Client: The target is a bacterial addiction module toxin of the HicA family, and the binder is a nanobody.

Target: MNTATKLLNAMRQNPNDWAMAKLLTVAKQHGIEVRSTGGSHHVFSHPSAKDPLSVPAHRPIKAIYIKRFVALIDQILE

Starting nanobody: QVQLQESGGGLVQAGDSLRLSCAASGRTDGLGIMGWFRQAPGKEREFVAASGRYKSSADSVKGRFTISRNNAKNTVYLQMNSLKPEDTAVYYCVASNWIYILNLDLAEKYDYWGQGTQVTVSS

This is the structural model for those sequences.
Amino acid sequence: MNTATKLLNAMRQNPNDWAMAKLLTVAKQHGIEVRSTGGSHHVFSHPSAKDPLSVPAHRPIKAIYIKRFVALIDQILE
Amino acid sequence: QVQLQESGGGLVQAGDSLRLSCAASGRTDGLGIMGWFRQAPGKEREFVAASGRYKSSADSVKGRFTISRNNAKNTVYLQMNSLKPEDTAVYYCVASNWIYILNLDLAEKYDYWGQGTQVTVSS
């Protein structure tokens, strides 16, 4: 089980206290492209996901965004 | 809003080395990817190398060209070793507000382009 898969599983179990760098590691594993919006947010997009997800870049990332990020991955895996 | 300035081009002999530099200025926050494309006379622009969350280079330059960045100076470098006449081209610095993309070689992903610096490799 690679690092990105371990990170995703950890996010599912506990969505608290995550930093953007960990989301970027998972995004790379799943072919999710990431764009900065003026440094304040990162926008995660993938052709198989209905809508891009905008996440504030500063740490710690609120748990609701981690839950939304996991849901984005689940859409892609369907 | 972002300006890219290339330097280090010139005329060299086959087998020589050159180091290209490109400094970004302006709104450089969020520049996640910097790199190089080149265009030889009569040819389409071609990807050379880029650096972001990962690095990639074209097969034609692999093992000969090395890309590096100094983030504090917003500067990207291209070390070109073992130069060949077919490396003759205008080299364009490129930069993007993308943080991670699947294919670094897609010209349309790059928001900002430099004016270019000429590299000429004679036999």

Where is the site?

Consultant: It spans the target's helix residues Leu24 and Lys28, a turn at Gly31 and Ile32, the strand from Glu33 to Ser36, and nearby His42. The nanobody's CDR3 loop pairs with that strand, backbone to backbone. Numbering is sequential along each chain, not an antibody scheme. All structures and effects here are computed, and none is confirmed by experiment.

Client: What does mutating the binder's tyrosine 100 to arginine do?

Consultant: Tyr100, in CDR3, lies against target Lys28, Ile32 and Val34, and hydrogen-bonds to Val34 through its backbone. The mutant is predicted to bind far more weakly and has no reliable placement. A positive charge beside Lys28 is probably unwelcome.

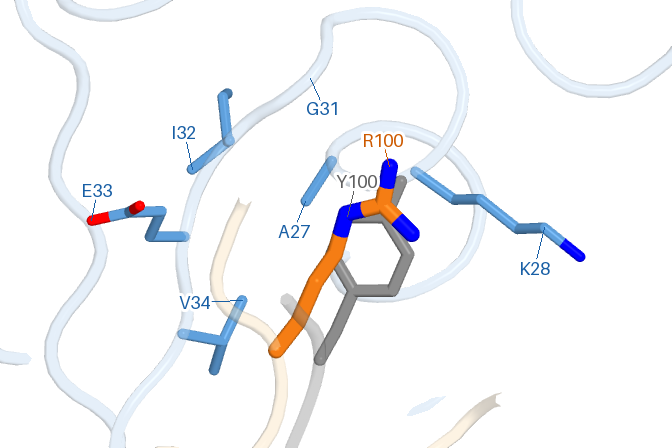
Tyrosine 100 to arginine near target Lys28, Ile32 and Val34, with the old side chain gray, the new one orange and target residues blue. In every panel, a dashed line is a polar contact in that particular model; only those that persist from model to model count as bonds in the text.

Client: And aspartate 111 to asparagine?

Consultant: Asp111, in CDR3, forms a salt bridge with target Arg35. The predicted effect is strongly negative, leaving the complex uncertain. Asparagine keeps the shape but drops the charge, so the charge seems to matter.

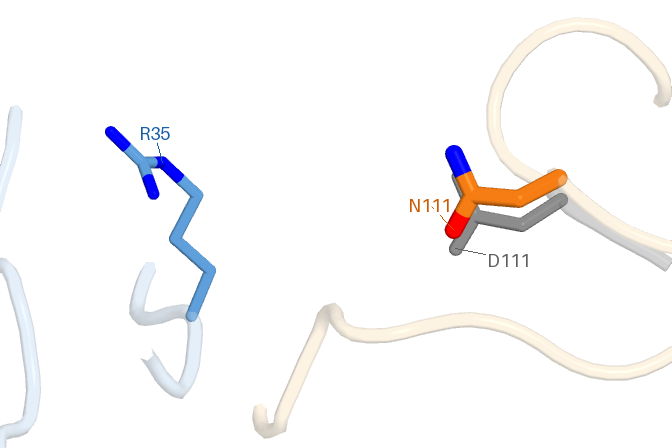
Aspartate 111 to asparagine beside target Arg35.

Client: What about isoleucine 99 to tryptophan?

Consultant: Ile99, in CDR3, nestles among target Leu24, Val34, Arg35, Ser36 and His42, with backbone bonding to Val34. Predicted binding is greatly reduced, and no dependable arrangement emerges. The large ring probably cannot fit this hollow.

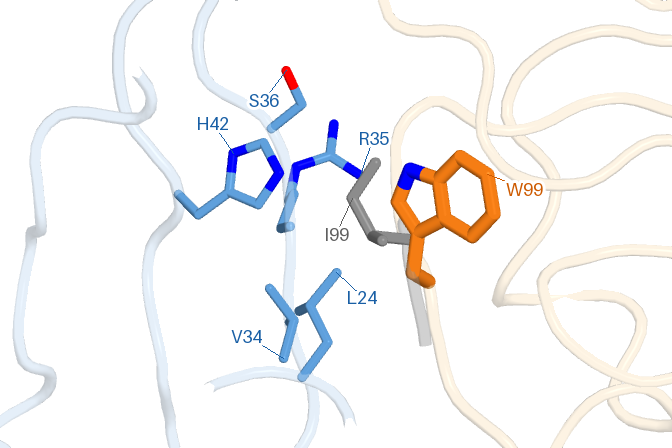
Isoleucine 99 to tryptophan, overlaid on the parent's pose, with target Leu24, Val34 and His42.

Client: Leucine 102 to valine?

Consultant: Leu102, in CDR3, touches target Gly31 and Glu33, and its backbone hydrogen-bonds to Glu33. This mutant is predicted to bind more tightly and becomes the parent sequence. The contacts stay the same, but a shorter, beta-branched side chain may suit the extended backbone.

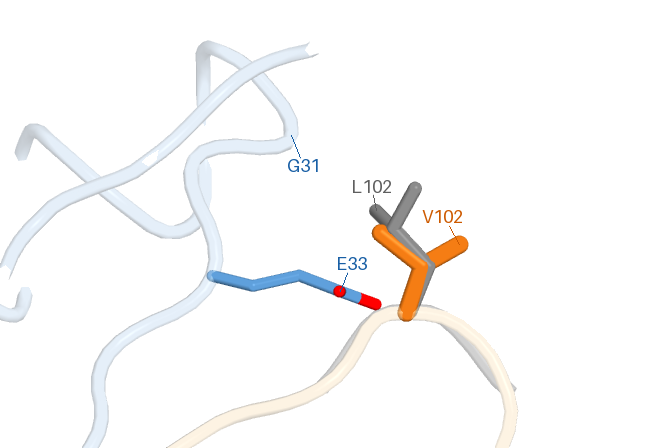
Leucine 102 to valine beside target Gly31 and Glu33.

Client: Then valine 102 to tyrosine?

Consultant: Val102 rests on that same Gly31 and Glu33 patch. With tyrosine, a much weaker binder is expected, and its position is unresolved. The spot by the target's turn seems to favor compact residues.

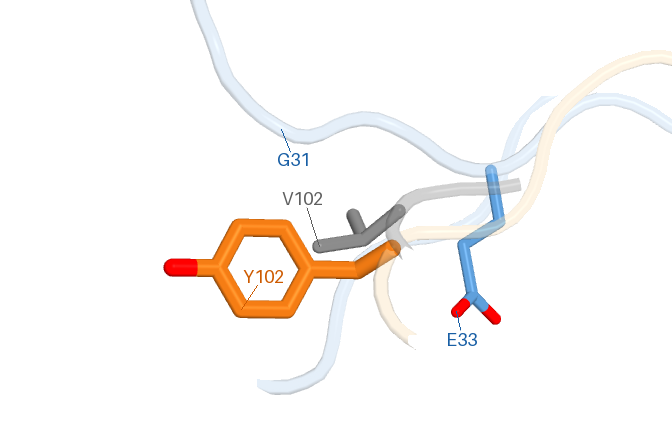
Valine 102 to tyrosine beside target Gly31 and Glu33.

Client: How does tyrosine 100 to glutamine fare?

Consultant: The ring being replaced covers target Lys28, Ile32 and Val34. Predicted binding is about unchanged, so the parent sequence stays. Gln100 gives up Ile32 but reaches Leu24, hydrogen-bonding to its backbone, while binder Tyr54 settles against Lys28. These gains may offset the lost ring.

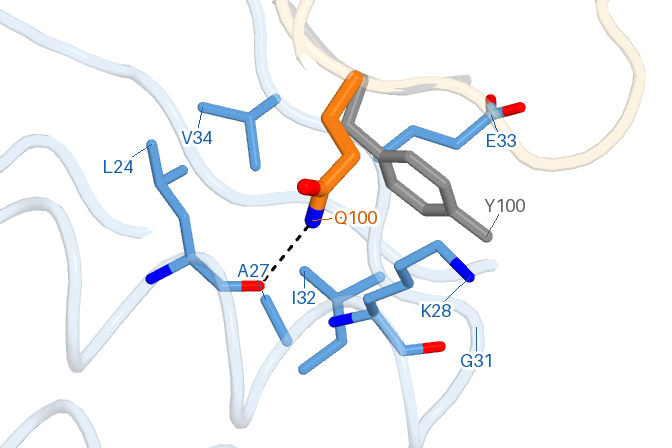
Tyrosine 100 to glutamine among target Leu24, Lys28, Ile32 and Val34.

Client: Isoleucine 99 to leucine?

Consultant: Ile99 fills the hollow between the target's Leu24, strand and His42. The predicted effect is negative. Leu99 keeps the backbone bond to Val34 but loses Leu24 and Arg35. The two side chains are isomers, so the branching pattern appears to count as well as size.

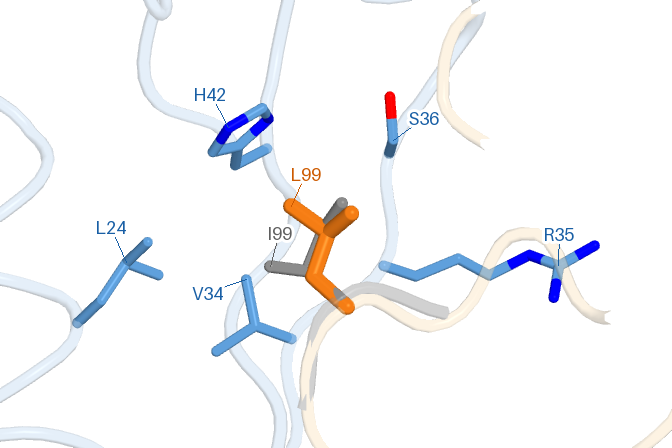
Isoleucine 99 to leucine among target Leu24, Val34, Arg35, Ser36 and His42.

Client: What happens with isoleucine 101 to glycine?

Consultant: Ile101, in CDR3, leans on target Glu33. The mutant is predicted to bind much more weakly, with no trustworthy fit. Glycine removes the side chain and likely loosens a stretch that has to lie along the target's strand.

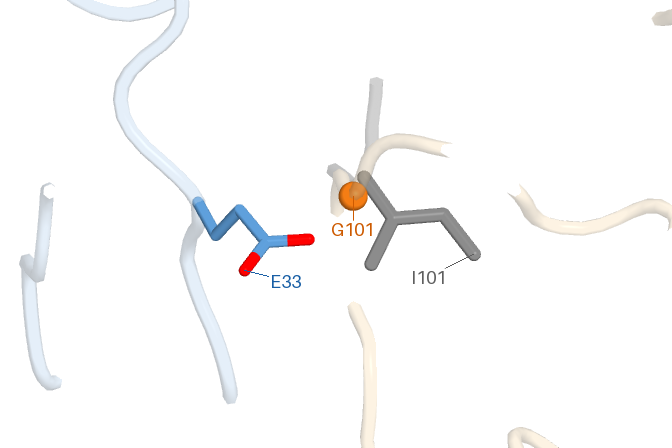
Isoleucine 101 to glycine beside target Glu33.

Client: Tryptophan 98 to tyrosine?

Consultant: Trp98, in CDR3, spreads across target Glu33, Val34 and Arg35. Predicted binding is sharply reduced. Tyr98 still meets Glu33 and Arg35 but not Val34, and the neighboring binder Ile99 loses target Leu24. The broader ring may both cover the strand and seat its neighbor.

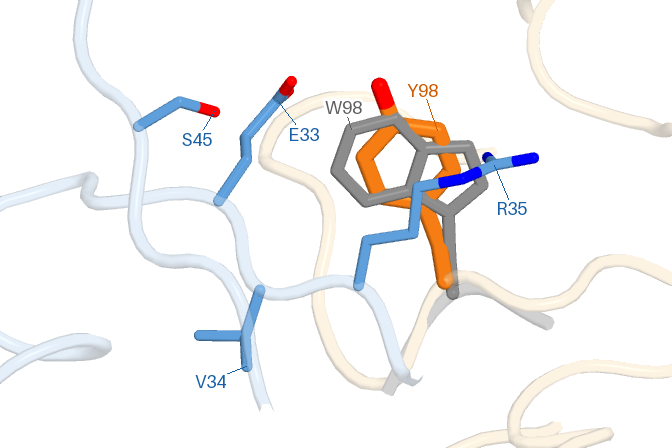
Tryptophan 98 to tyrosine over target Glu33, Val34 and Arg35.

Client: And tyrosine 100 to isoleucine?

Consultant: Tyr100 again starts against target Lys28, Ile32 and Val34. The predicted effect is roughly neutral, and tyrosine stays. Ile100 trades Ile32 for Leu24 and keeps the backbone bond. Binder Arg53 also gains a hydrogen bond to target Thr25, and binder Tyr54 meets Lys28. Position 100 seems to accept quite different uncharged residues.

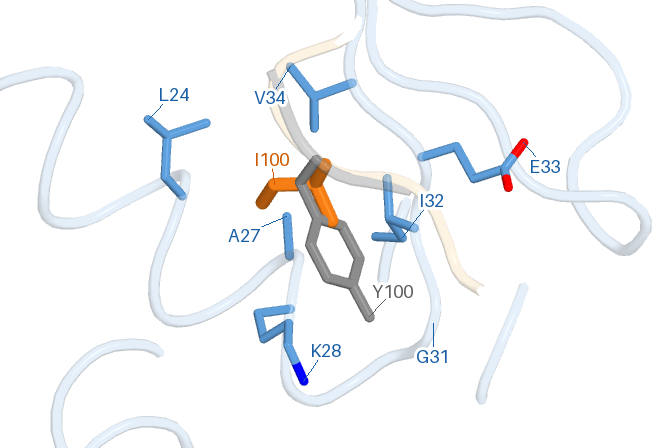
Tyrosine 100 to isoleucine among target Leu24, Lys28, Ile32 and Val34.

Client: What about tyrosine 54 to phenylalanine?

Consultant: Tyr54, in CDR2, only grazes target Lys28. This mutant is expected to be a far weaker binder. Phe54 actually makes fuller contact with Lys28, so the contacts do not explain the loss of predicted binding when the hydroxyl goes.

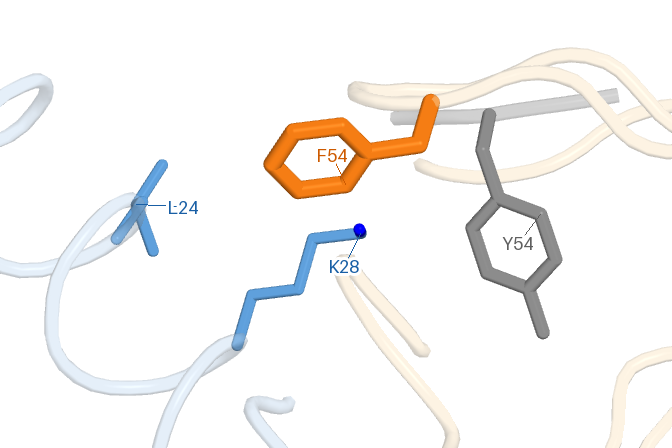
Tyrosine 54 to phenylalanine near target Leu24 and Lys28.

Client: Arginine 53 to lysine?

Consultant: Arg53, in CDR2, lies against target Leu24. Predicted binding is essentially unchanged, and the parent sequence stands. Lys53 just brushes Leu24 and Lys28, while binder Tyr100 picks up target Gly31. Arginine's particular head group appears dispensable.

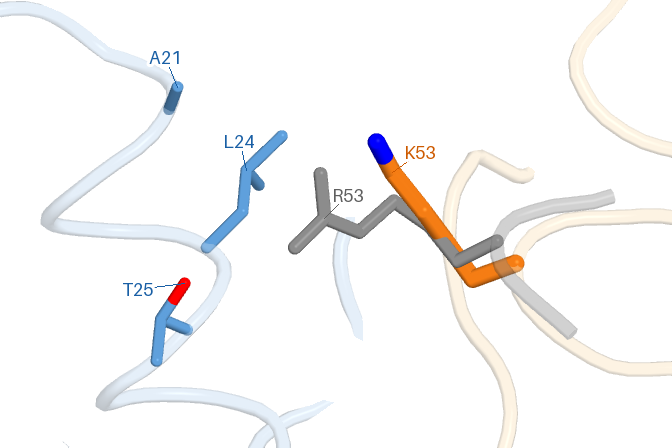
Arginine 53 to lysine near target Ala21, Leu24 and Thr25.

Client: Tryptophan 98 to leucine?

Consultant: Trp98 covers the target's strand from Glu33 to Arg35. The predicted effect is heavily negative, with no convincing docked position. Together with the tyrosine mutant, this suggests that neither a smaller ring nor a nonpolar chain replaces the broad, flat indole.

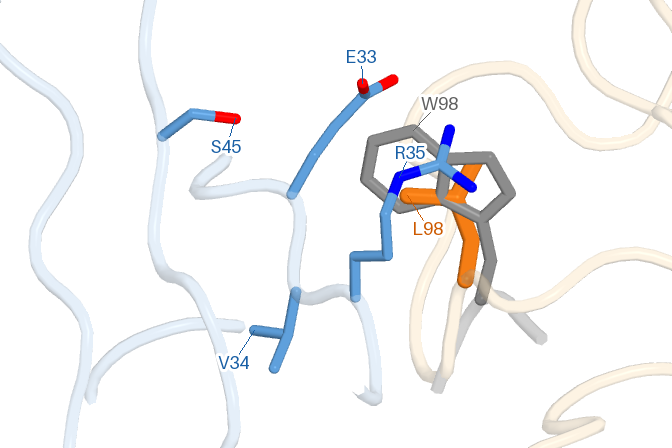
Tryptophan 98 to leucine over target Glu33, Val34 and Arg35.

Client: How about the binder's isoleucine 33 to alanine?

Consultant: This CDR1 residue has no consistent contact with the target. The mutant is predicted to bind far more weakly, and its placement is uncertain. No lost interface contact accounts for that, though Ile33 may support the binding loops from within.

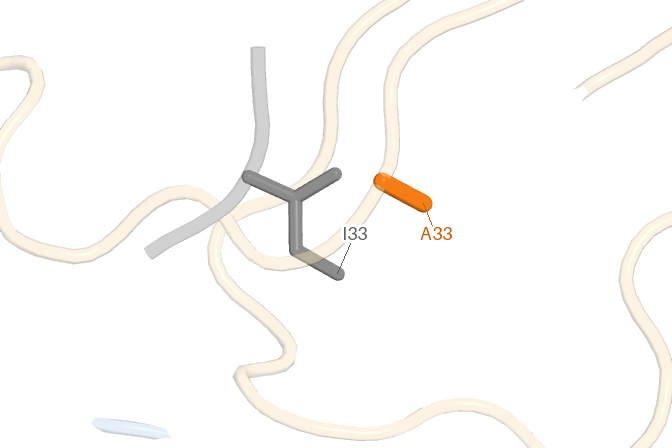
The binder's isoleucine 33 to alanine, with no target residue close enough to draw.

Client: Glycine 30 to histidine?

Consultant: Gly30, in CDR1, skims target Ser36. Predicted binding is reduced. His30 makes the same faint contact, so the interface offers no explanation. The loop may need glycine's backbone freedom.

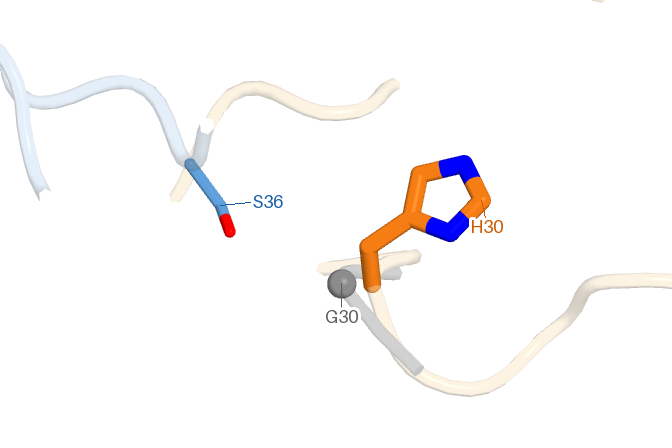
Glycine 30 to histidine near target Ser36.

Client: Isoleucine 101 to valine?

Consultant: Ile101 sits against target Glu33. Predicted binding is improved, and this mutant, which also carries Val102, becomes the parent sequence. Val101 keeps Glu33, and binder Tyr100 gains target Gly31. Unlike glycine, valine retains the branching that favors a strand, and its smaller size may let the loop settle closer.

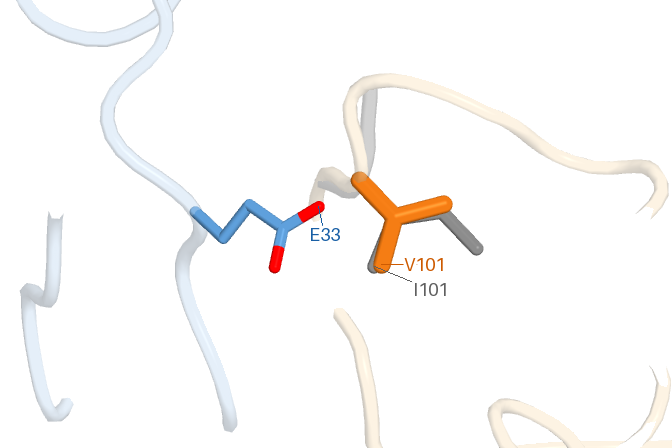
Isoleucine 101 to valine beside target Glu33.

Client: And arginine 53 to leucine?

Consultant: Arg53 touches Leu24 on the target's helix. The mutant is expected to be a stronger binder and takes over as the parent sequence. Leu53 contacts both Leu24 and Lys28, and binder Tyr54 closes onto Lys28. A nonpolar residue probably suits Leu24 and the hydrocarbon stem of Lys28, while shedding a positive charge that lysine would keep.

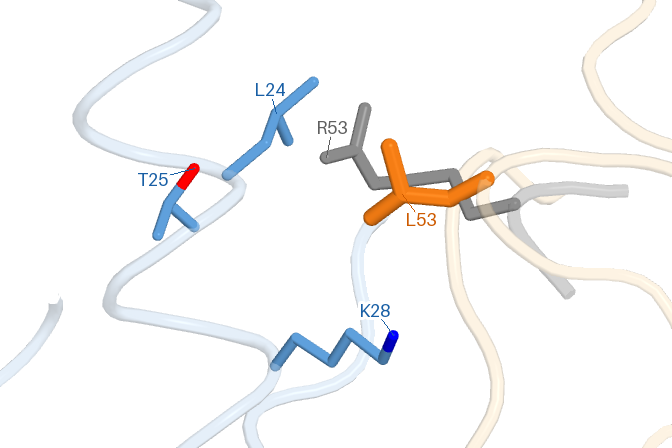
Arginine 53 to leucine near target Leu24, Thr25 and Lys28.

Client: Which design comes out best overall?

Consultant: The one combining leucine 102 to valine, isoleucine 101 to valine and arginine 53 to leucine. It is predicted to bind much more tightly than the starting nanobody, with a confidently modelled interface.

Its sequence: QVQLQESGGGLVQAGDSLRLSCAASGRTDGLGIMGWFRQAPGKEREFVAASGLYKSSADSVKGRFTISRNNAKNTVYLQMNSLKPEDTAVYYCVASNWIYVVNLDLAEKYDYWGQGTQVTVSS

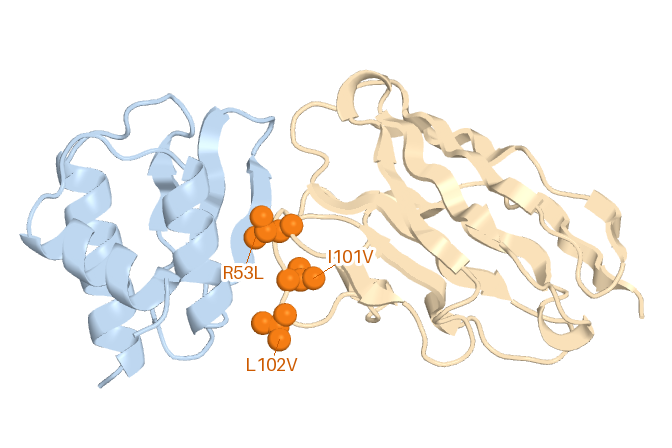
The whole final complex, with the target pale blue, the binder pale orange and the side chains that differ from the start as orange spheres.

Client: So what does this target want from a binder?

Consultant: The predictions favor a CDR3 whose backbone pairs with the target's strand, with binder Asn97 bonding to Ser36, and Ile99 and Tyr100 to Val34. They favor a broad tryptophan at 98, isoleucine's exact shape at 99, and compact valines at 101 and 102. Position 100 tolerates tyrosine, glutamine or isoleucine. Against the target's helix, nonpolar Leu53 with Tyr54 does best.

Binder Asp111 should stay negative opposite target Arg35. Binder Lys109 also forms a salt bridge, with target Glu33, though no mutant probes it.

The predictions argue against arginine at 100, bulky rings at 99 or 102, glycine at 101 and smaller residues at 98. They also favor leaving the binder's Gly30, Ile33 and Tyr54 hydroxyl alone, even though direct contacts do not explain their value.